Notes on designing a minibinder against 3-hydroxyisobutyryl-CoA hydrolase

The target is 3-hydroxyisobutyryl-CoA hydrolase, with this sequence: MSLYGARWRHAGTRQCSTAFMTLSRMSPTSLKITHQQLEAGAALSLREVLVMEYRLSQACMRGHDFYEGVRAVLVDKDQSPRWSPPTLEEVTQQSVDQCFSSLGEKDLTF
The binder starts as this 78-residue sequence: SRAAMLEQLKRGLPFLFDEPESLEELIENLQGFFDFMLDTLREQAAATDDEDELREIRERIRRAQGFRRALERALAQQ

Here is the predicted structure of the unmutated complex.
Amino acid sequence: MSLYGARWRHAGTRQCSTAFMTLSRMSPTSLKITHQQLEAGAALSLREVLVMEYRLSQACMRGHDFYEGVRAVLVDKDQSPRWSPPTLEEVTQQSVDQCFSSLGEKDLTF
Amino acid sequence: SRAAMLEQLKRGLPFLFDEPESLEELIENLQGFFDFMLDTLREQAAATDDEDELREIRERIRRAQGFRRALERALAQQ
């Protein structure tokens, strides 16, 4: 896809990460993803961090828990999100690693 | 444990735990994110001729539009 808007998408990616954490911070999957983000980011340059965060925003868009967080808190307001999976023990490392995988030609470029 | 991991993350990535100043600000930020998501999905749909990929992208667009409308209603109630 087009490279235009890549810089604008960097700003949107940061807003996405903040909103995602606000709404789904109790999600077992999001906690493990964010923990891995912290560990990986310690050794990354700014550009590499932005590439990583863009990948995470795209994984968020394909996942369940972000939308469930929005539903439970803002739409239905039942404050009872049903996370998938519901426990930390059920979150596989494979599913977490997949969120960090290259998007190929769709990856953020500069 | 979940609580321990959350505390560890708050120390390492504190900017992700800055709460919006109001519910209205949270909703407006999410509207911006859903608009960003919709723009991204529309670009991806325009870039592919894979029928399976197009079908998935269109389903994601419909879901995002539904949430966008629900956020408009939530904001109007503020």
């Amino acid at each position: 896809m087009s490279l235009y808007g890549a810089r604008w998408r960097h700003a949107g990616t940061r807003q996405c990460s903040t909103a995602f954490m606000t709404l789904s911070r109790m999600s077992p999957t999001s906690l493990k993803i964010t923990h891995q983000q912290l560990e990986a980011g310690a050794a990354l340059s700014l550009r590499e961090v932005l590439v990583m965060e863009y990948r995470l925003s795209q994984a968020c868009m394909r996942g369940h828990d972000f939308y469930e967080g929005v539903r439970a808190v803002l739409v239905d307001k039942d404050q009872s999100p049903r996370w998938s999976p519901p426990t930390l023990e059920e979150v596989t490392q494979q599913s977490v690693d997949q969120c960090f995988s290259s998007l190929g030609e769709k990856d953020l470029t500069f | 444990s979940r609580a321990a991991m959350l505390e560890q993350l708050k120390r390492g990535l504190p900017f992700l735990f800055d709460e919006p100043e109001s519910l209205e600000e949270l909703i407006e930020n999410l509207q911006g994110f859903f608009d960003f998501m919709l723009d991204t999905l529309r670009e991806q749909a325009a870039a592919t001729d894979d029928e399976d990929e197009l079908r998935e992208i269109r389903e994601r667009i419909r879901r995002a539009q539904g949430f966008r409308r629900a956020l408009e209603r939530a904001l109007a109630q503020q």

Every structure here is a computed model, and every change in binding is judged by a structure prediction model's confidence in the interface; nothing has been measured in the lab.

We begin with Q44K, an edit in the binder's helix 2. The way I see it, Q44K is a predicted loss for binding, and the parent sequence stays as it is. The binder's Q44 only lightly touches the target's Q58 and K106. The model does not place K44 reliably, so its new contacts cannot be read. A plausible reason is charge: a lysine here adds a positive side chain close to the target's own K106.

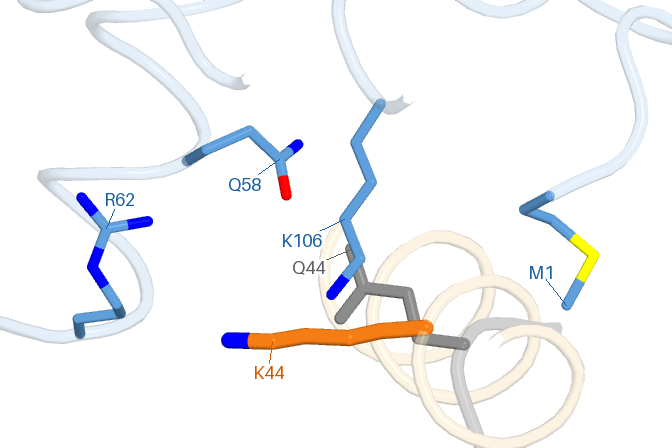
Q44K, laid onto the earlier design's pose, with the old side chain in gray, the new one in orange and the target's M1, Q58, R62 and K106 in blue. Here and below, any dashes link polar atoms that lie close in one sampled model; a bond that most other predictions lack is treated as absent in the text.

The next design carries L6A, in helix 1. L6A in the binder, when compared with the parent sequence, produces roughly equivalent binding in the prediction, so it is not carried forward. L6 lies against the target's L31, while the much smaller A6 has no lasting contact with the target. The binder also shifts in its pose, and its L16 picks up the target's Q37. The L31 contact may simply be worth little, or the shift may make up for it.

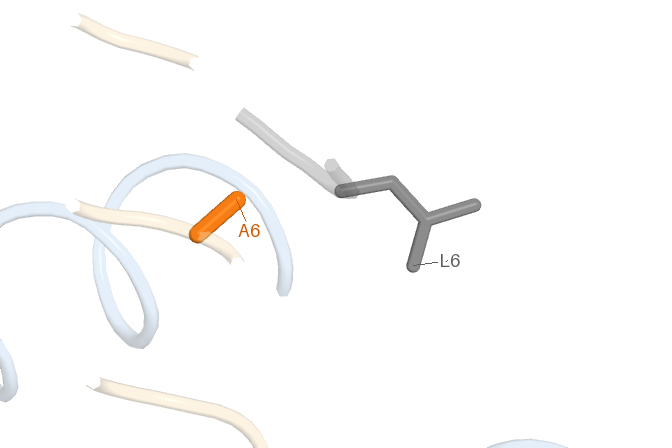
L6A, with the old binder laid onto the new pose; no target residue is close enough to be drawn.

Now two edits arrive together, F33T and Q44E, both in helix 2. On this prediction, the pair would make binding far stronger, and both edits enter the parent sequence. F33 packs against the target's C16, C60 and F66; T33 keeps C16 and meets M61 instead. Q44 has only light contact with Q58 and K106, whereas E44 forms salt bridges with the target's R62 and K106. The opposite charges probably help, but this design alone cannot divide the credit between the two edits.

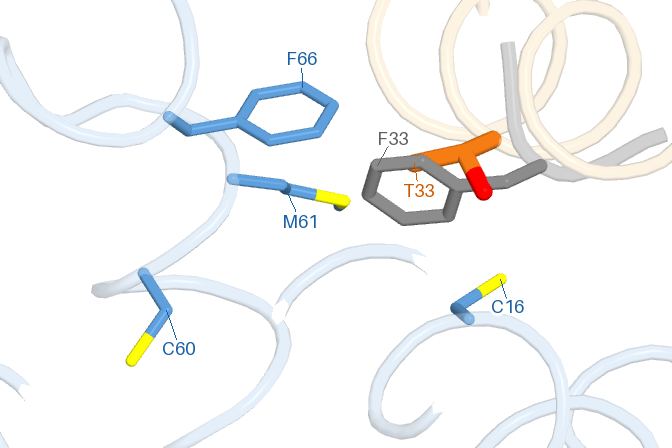
F33T, one of the two edits, beside the target's C16, C60, M61 and F66.

L30V is also in helix 2. From what the model says, L30V likely enhances binding, by a plain margin, and it joins the parent sequence. L30 sits against the target's L23 and F66; V30 sits against V70 and L74. Elsewhere, the binder's L16 gains the target's Q37 and L38, and its D18 gains a salt bridge with R14. In exchange, R2 loses its hydrogen bond to the backbone of M26. The shorter valine may suit this greasy patch better, though so many contacts move that the cause stays open.

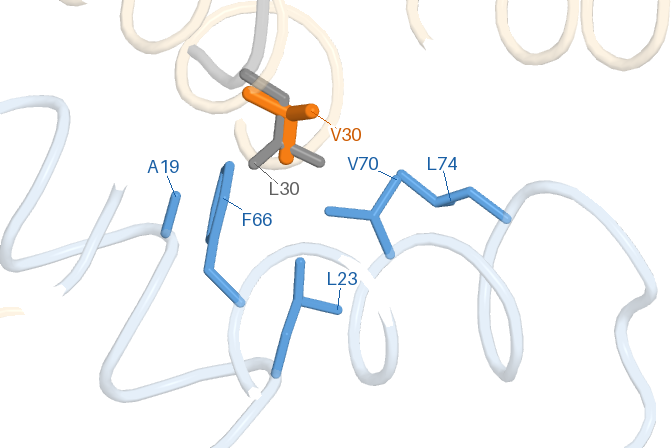
L30V beside the target's A19, L23, F66, V70 and L74.

Next come N29D in helix 2 and F67I in helix 3. The complex formed by the target and the binder bearing both edits is likely far looser than with the parent sequence, which stands. N29 packs against the target's T18, while D29 only brushes Q15 and A19. The binder's F67 covers the target's Y67, V70, R71 and V75, while I67 keeps only Y67. The binder's D18 also loses its salt bridge with R14. Contact is thinner at both edited positions, but nothing here shows which edit does the harm.

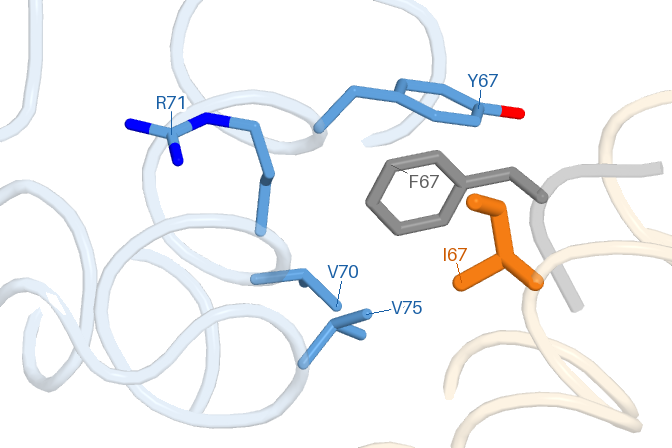
F67I, one of the two edits, beside the target's Y67, V70, R71 and V75.

Consider A47I in helix 2 with R60F in helix 3. The way I see it, this pair is a large predicted loss for binding, and neither edit is kept. A47 has no lasting contact with the target, and R60 only grazes the target's R62. Neither new side chain is placed with confidence, so there are no new contacts to compare. Replacing an arginine that sits near another arginine might look helpful on paper. The contacts do not explain why the prediction goes the other way.

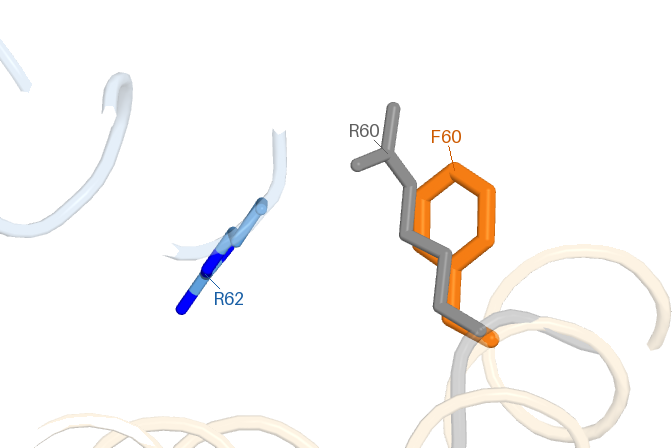
R60F, one of the two edits, laid onto the earlier design's pose beside the target's R62.

T33E returns to helix 2. T33E in the binder, when compared with the parent sequence, produces far looser binding in the prediction, so T33 stays. The side chain of T33 hydrogen-bonds to the backbone of the target's Q15 and C16, and packs against C16, M61 and F66. E33 still touches those last three but loses the hydrogen bonds. The pose shifts too, and the binder's L16 lets go of Q37 and L38. A likely reason is that a charged side chain is poorly suited to a largely nonpolar pocket.

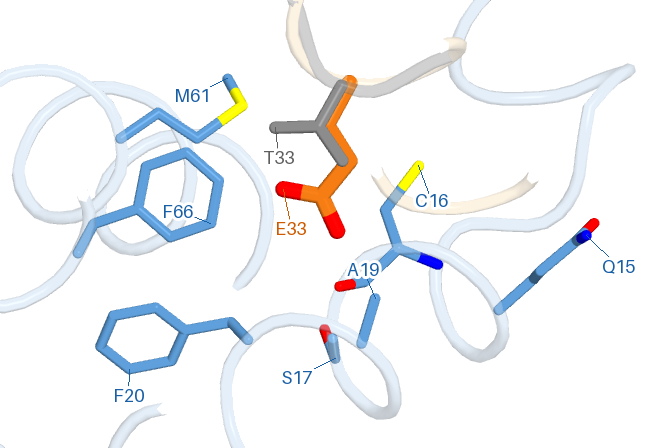
T33E beside the target's Q15, C16, S17, A19, F20, M61 and F66.

E28D is a gentle edit in helix 2: the charge stays and the side chain gets shorter. On this prediction, E28D would make binding no different to speak of, and the parent sequence is unchanged. Both E28 and D28 touch the target's Q15 only lightly. The binder's L9 gains contact with the target's L38, with no visible benefit. A position with so little contact probably has little to lose from a small change.

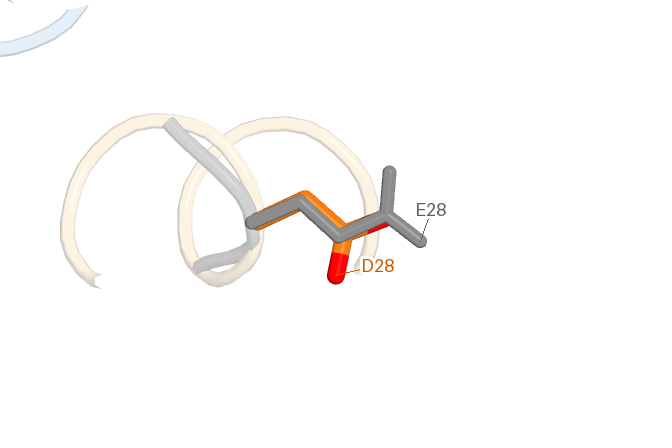
E28D, with no target residue close enough to be drawn.

Q31I swaps a polar side chain for a greasy one in helix 2. From what the model says, Q31I likely enhances binding, again by a plain margin, and it is carried forward. Neither Q31 nor I31 has a lasting contact with the target. Changes appear elsewhere: the binder's R2 reaches L31, M5 reaches K32 and L9 reaches L38, while L16 loses Q37 and L38, and D18 loses its salt bridge with R14. These gains and losses do not clearly explain the improvement.

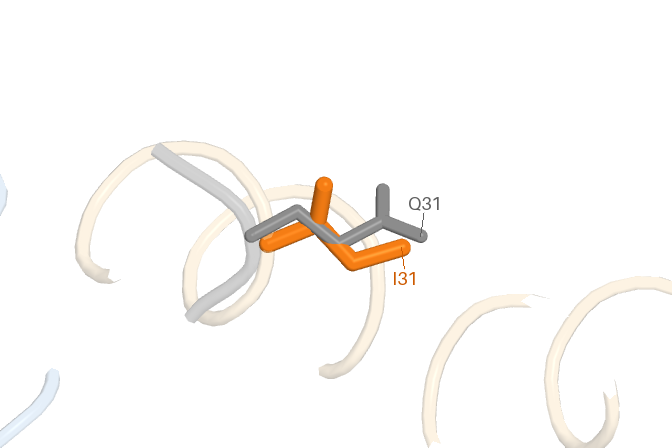
Q31I, with no target residue close enough to be drawn.

E44R reverses the charge at position 44 in helix 2. The complex formed by the target and the binder bearing E44R is likely far looser than with the parent sequence, which keeps E44. E44 forms salt bridges with the target's R62 and K106. R44 still packs against K106, but both salt bridges are gone. In helix 1, M5 also loses the target's K32 and H35. The simplest reading is that a positive side chain is now set among positive neighbours.

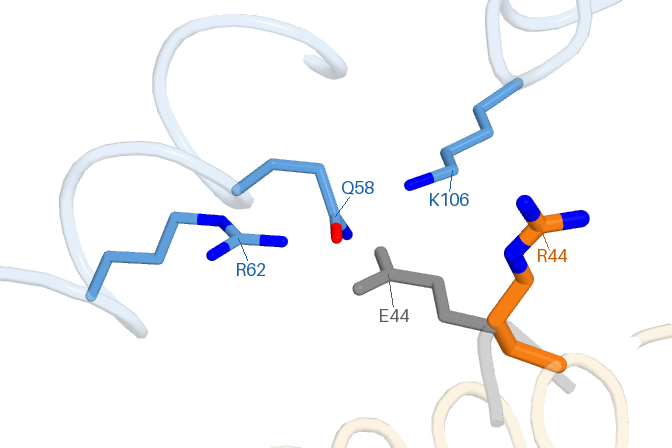
E44R beside the target's Q58, R62 and K106.

I27V and D39L, both in helix 2, are made together. The way I see it, the pair is a large predicted loss for binding, and the parent sequence stands. V27 keeps the contact I27 has with the target's L74. D39 merely brushes the target's W8, whereas L39 packs against it. Other binder residues gain contacts too: M37 with F66 and Y67, and L41 with M61. Only F36 loses one, with M61. On contacts alone this looks harmless, so they do not explain the result, and the two edits cannot be told apart.

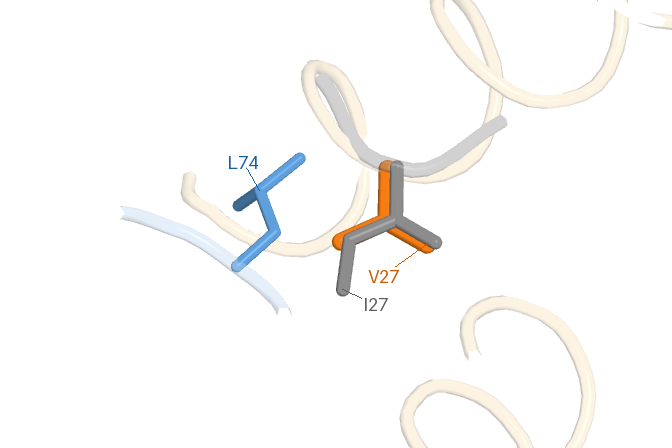
I27V, one of the two edits, beside the target's L74.

The next design pairs L6V in helix 1 with F67S in helix 3. L6V with F67S in the binder, when compared with the parent sequence, produces about equivalent binding in the prediction, and neither edit is adopted. L6 packs against the target's R25 and L31; V6 has only light contact with R25, M26 and L31. The binder's F67 touches the target's Y67, V70 and R71, and S67 keeps just Y67. The binder's V30 and M37 both gain F66, which may offset some of the loss.

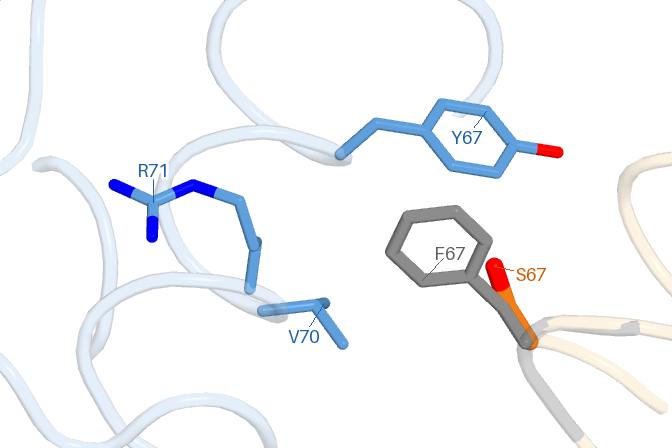
F67S, one of the two edits, beside the target's Y67, V70 and R71.

E44V removes the charge at position 44 and puts a greasy side chain there. On this prediction, E44V would make binding far weaker, so the glutamate remains. V44 still packs against the target's K106, but it cannot form the salt bridges that E44 makes with R62 and K106. The binder's R60 now packs against R62, which does not make up the difference. Losing the opposite charge is the likely reason.

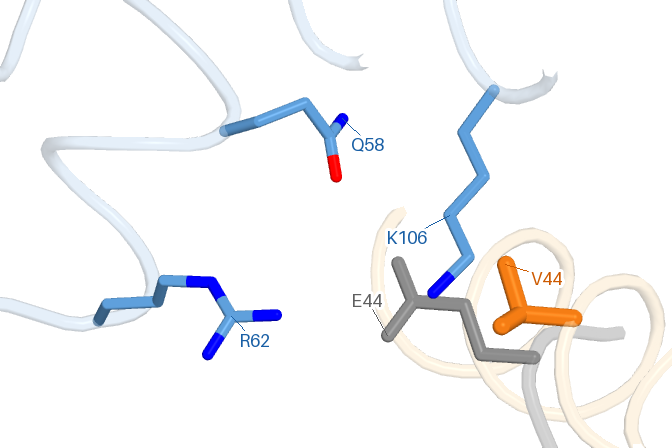
E44V beside the target's Q58, R62 and K106.

M37V shortens a nonpolar side chain in helix 2. From what the model says, M37V likely diminishes binding by a large margin, and M37 is kept. Both M37 and V37 pack against the target's M61. Nearby, the binder's T40 and L41 gain M61 while F36 loses it, and in helix 1 M5 lets go of K32 and L88. Valine's smaller size may fill the space less well, but the contacts only hint at this.

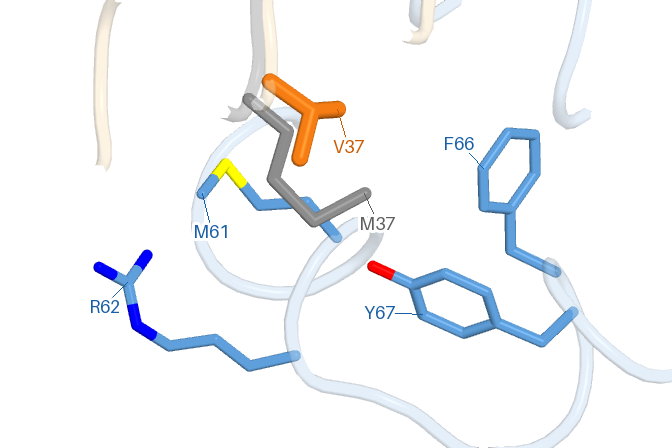
M37V beside the target's M61, R62, F66 and Y67.

T40D brings a negative charge to helix 2. The complex formed by the target and the binder bearing T40D is likely far looser than with the parent sequence, which stays put. T40 packs against the target's Q58; D40 only lightly touches R9, Q58 and R62. An acid near two arginines sounds promising, yet no salt bridge forms in the model. The binder's M5 also loses K32 and L88, and F36 loses T13. The weaker contact fits the result but hardly accounts for its size.

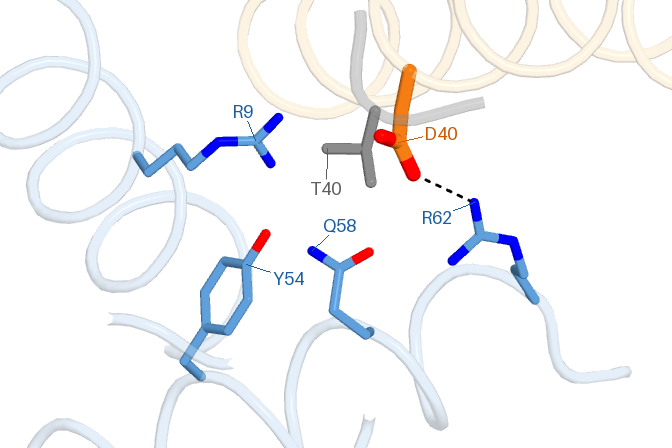
T40D beside the target's R9, Y54, Q58 and R62.

E44T tries a small, polar, uncharged side chain at position 44. The way I see it, E44T is a large predicted loss for binding, and the parent sequence holds. T44 keeps its packing against the target's K106 but gives up the salt bridges with R62 and K106. The binder's V30 loses V70, and its F67 loses R71. Being polar is apparently not enough here; the negative charge seems to matter.

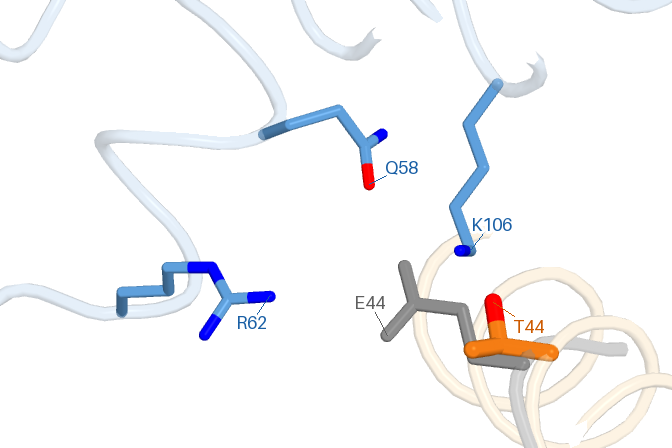
E44T beside the target's Q58, R62 and K106.

E44K places a lysine at the same position. E44K in the binder, when compared with the parent sequence, produces far looser binding in the prediction, so E44 stays. K44 packs against the target's K106, but the salt bridges with R62 and K106 are lost. The binder's M37 gains F66 and Y67, while M5 loses K32 and L88. As before, like charges facing each other are the likely problem.

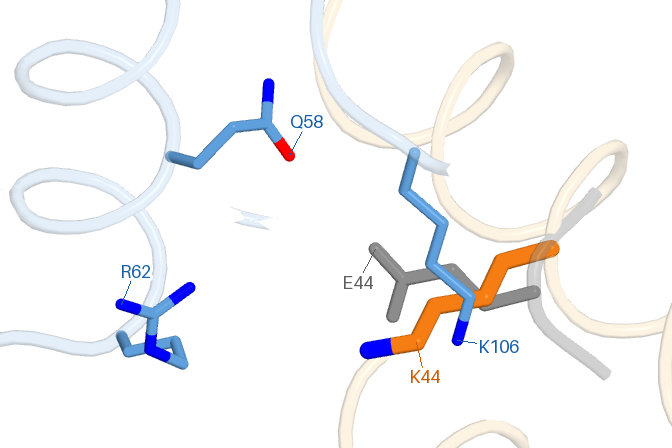
E44K beside the target's Q58, R62 and K106.

L13N, in the loop after helix 1, comes with F36L in helix 2. On this prediction, the two edits would make binding weaker, and the parent sequence is retained. L13 packs against the target's Q37 and L38; N13 keeps only L38. F36 touches W8, G12, T13, C16, Y54 and M61, while L36 is left with G12 alone. Losing the broad aromatic ring is a reasonable suspect, but L13N is present too, so the blame cannot be assigned.

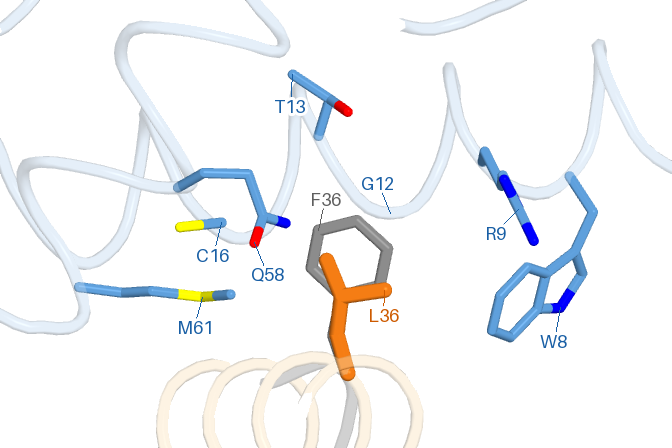
F36L, one of the two edits, beside the target's W8, R9, G12, T13, C16, Q58 and M61.

The best design overall is therefore the parent sequence that emerged with Q31I. It carries L30V, Q31I, F33T and Q44E, and it is predicted to bind far better than the start: SRAAMLEQLKRGLPFLFDEPESLEELIENVIGTFDFMLDTLREEAAATDDEDELREIRERIRRAQGFRRALERALAQQ

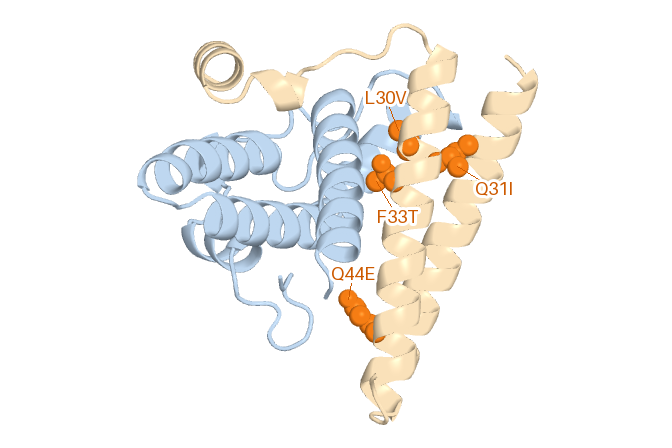
The whole final complex, with the target in pale blue, the binder in pale orange and the side chains that differ from the start as orange spheres.

What, then, does this target want from a binder? The predictions favor a helix 2 that does most of the work, with a different kind of side chain at each position. The clearest lesson is at position 44, which wants an acid facing the target's R62 and K106. Arginine, lysine, valine and threonine each replace E44 on their own, and each is predicted to be far worse. A positive charge is to be avoided there, and an uncharged side chain is no substitute.

Position 33, beside the target's C16, M61 and F66, favors a small polar threonine over a charged glutamate. Its advantage over the original phenylalanine is less certain, because F33T came together with Q44E. Valine is favored over leucine at position 30, near V70 and L74, and isoleucine over glutamine at position 31, for reasons the contacts do not show. Position 37 favors methionine over the shorter valine against M61, and position 40 favors threonine over aspartate, so adding an acid near arginines does not help by itself.

Other lessons are looser. A large aromatic at position 36 looks valuable against W8, Y54 and their neighbours, but F36L was tried only alongside L13N. Position 67 gives a mixed picture, since both of its edits came with others and the two outcomes differ. Positions 6 and 28 appear tolerant of the changes tried. The binder's E43 and E19, modelled in salt bridges with the target's R9 and R25, were never varied, so they are sensible to keep but unproven.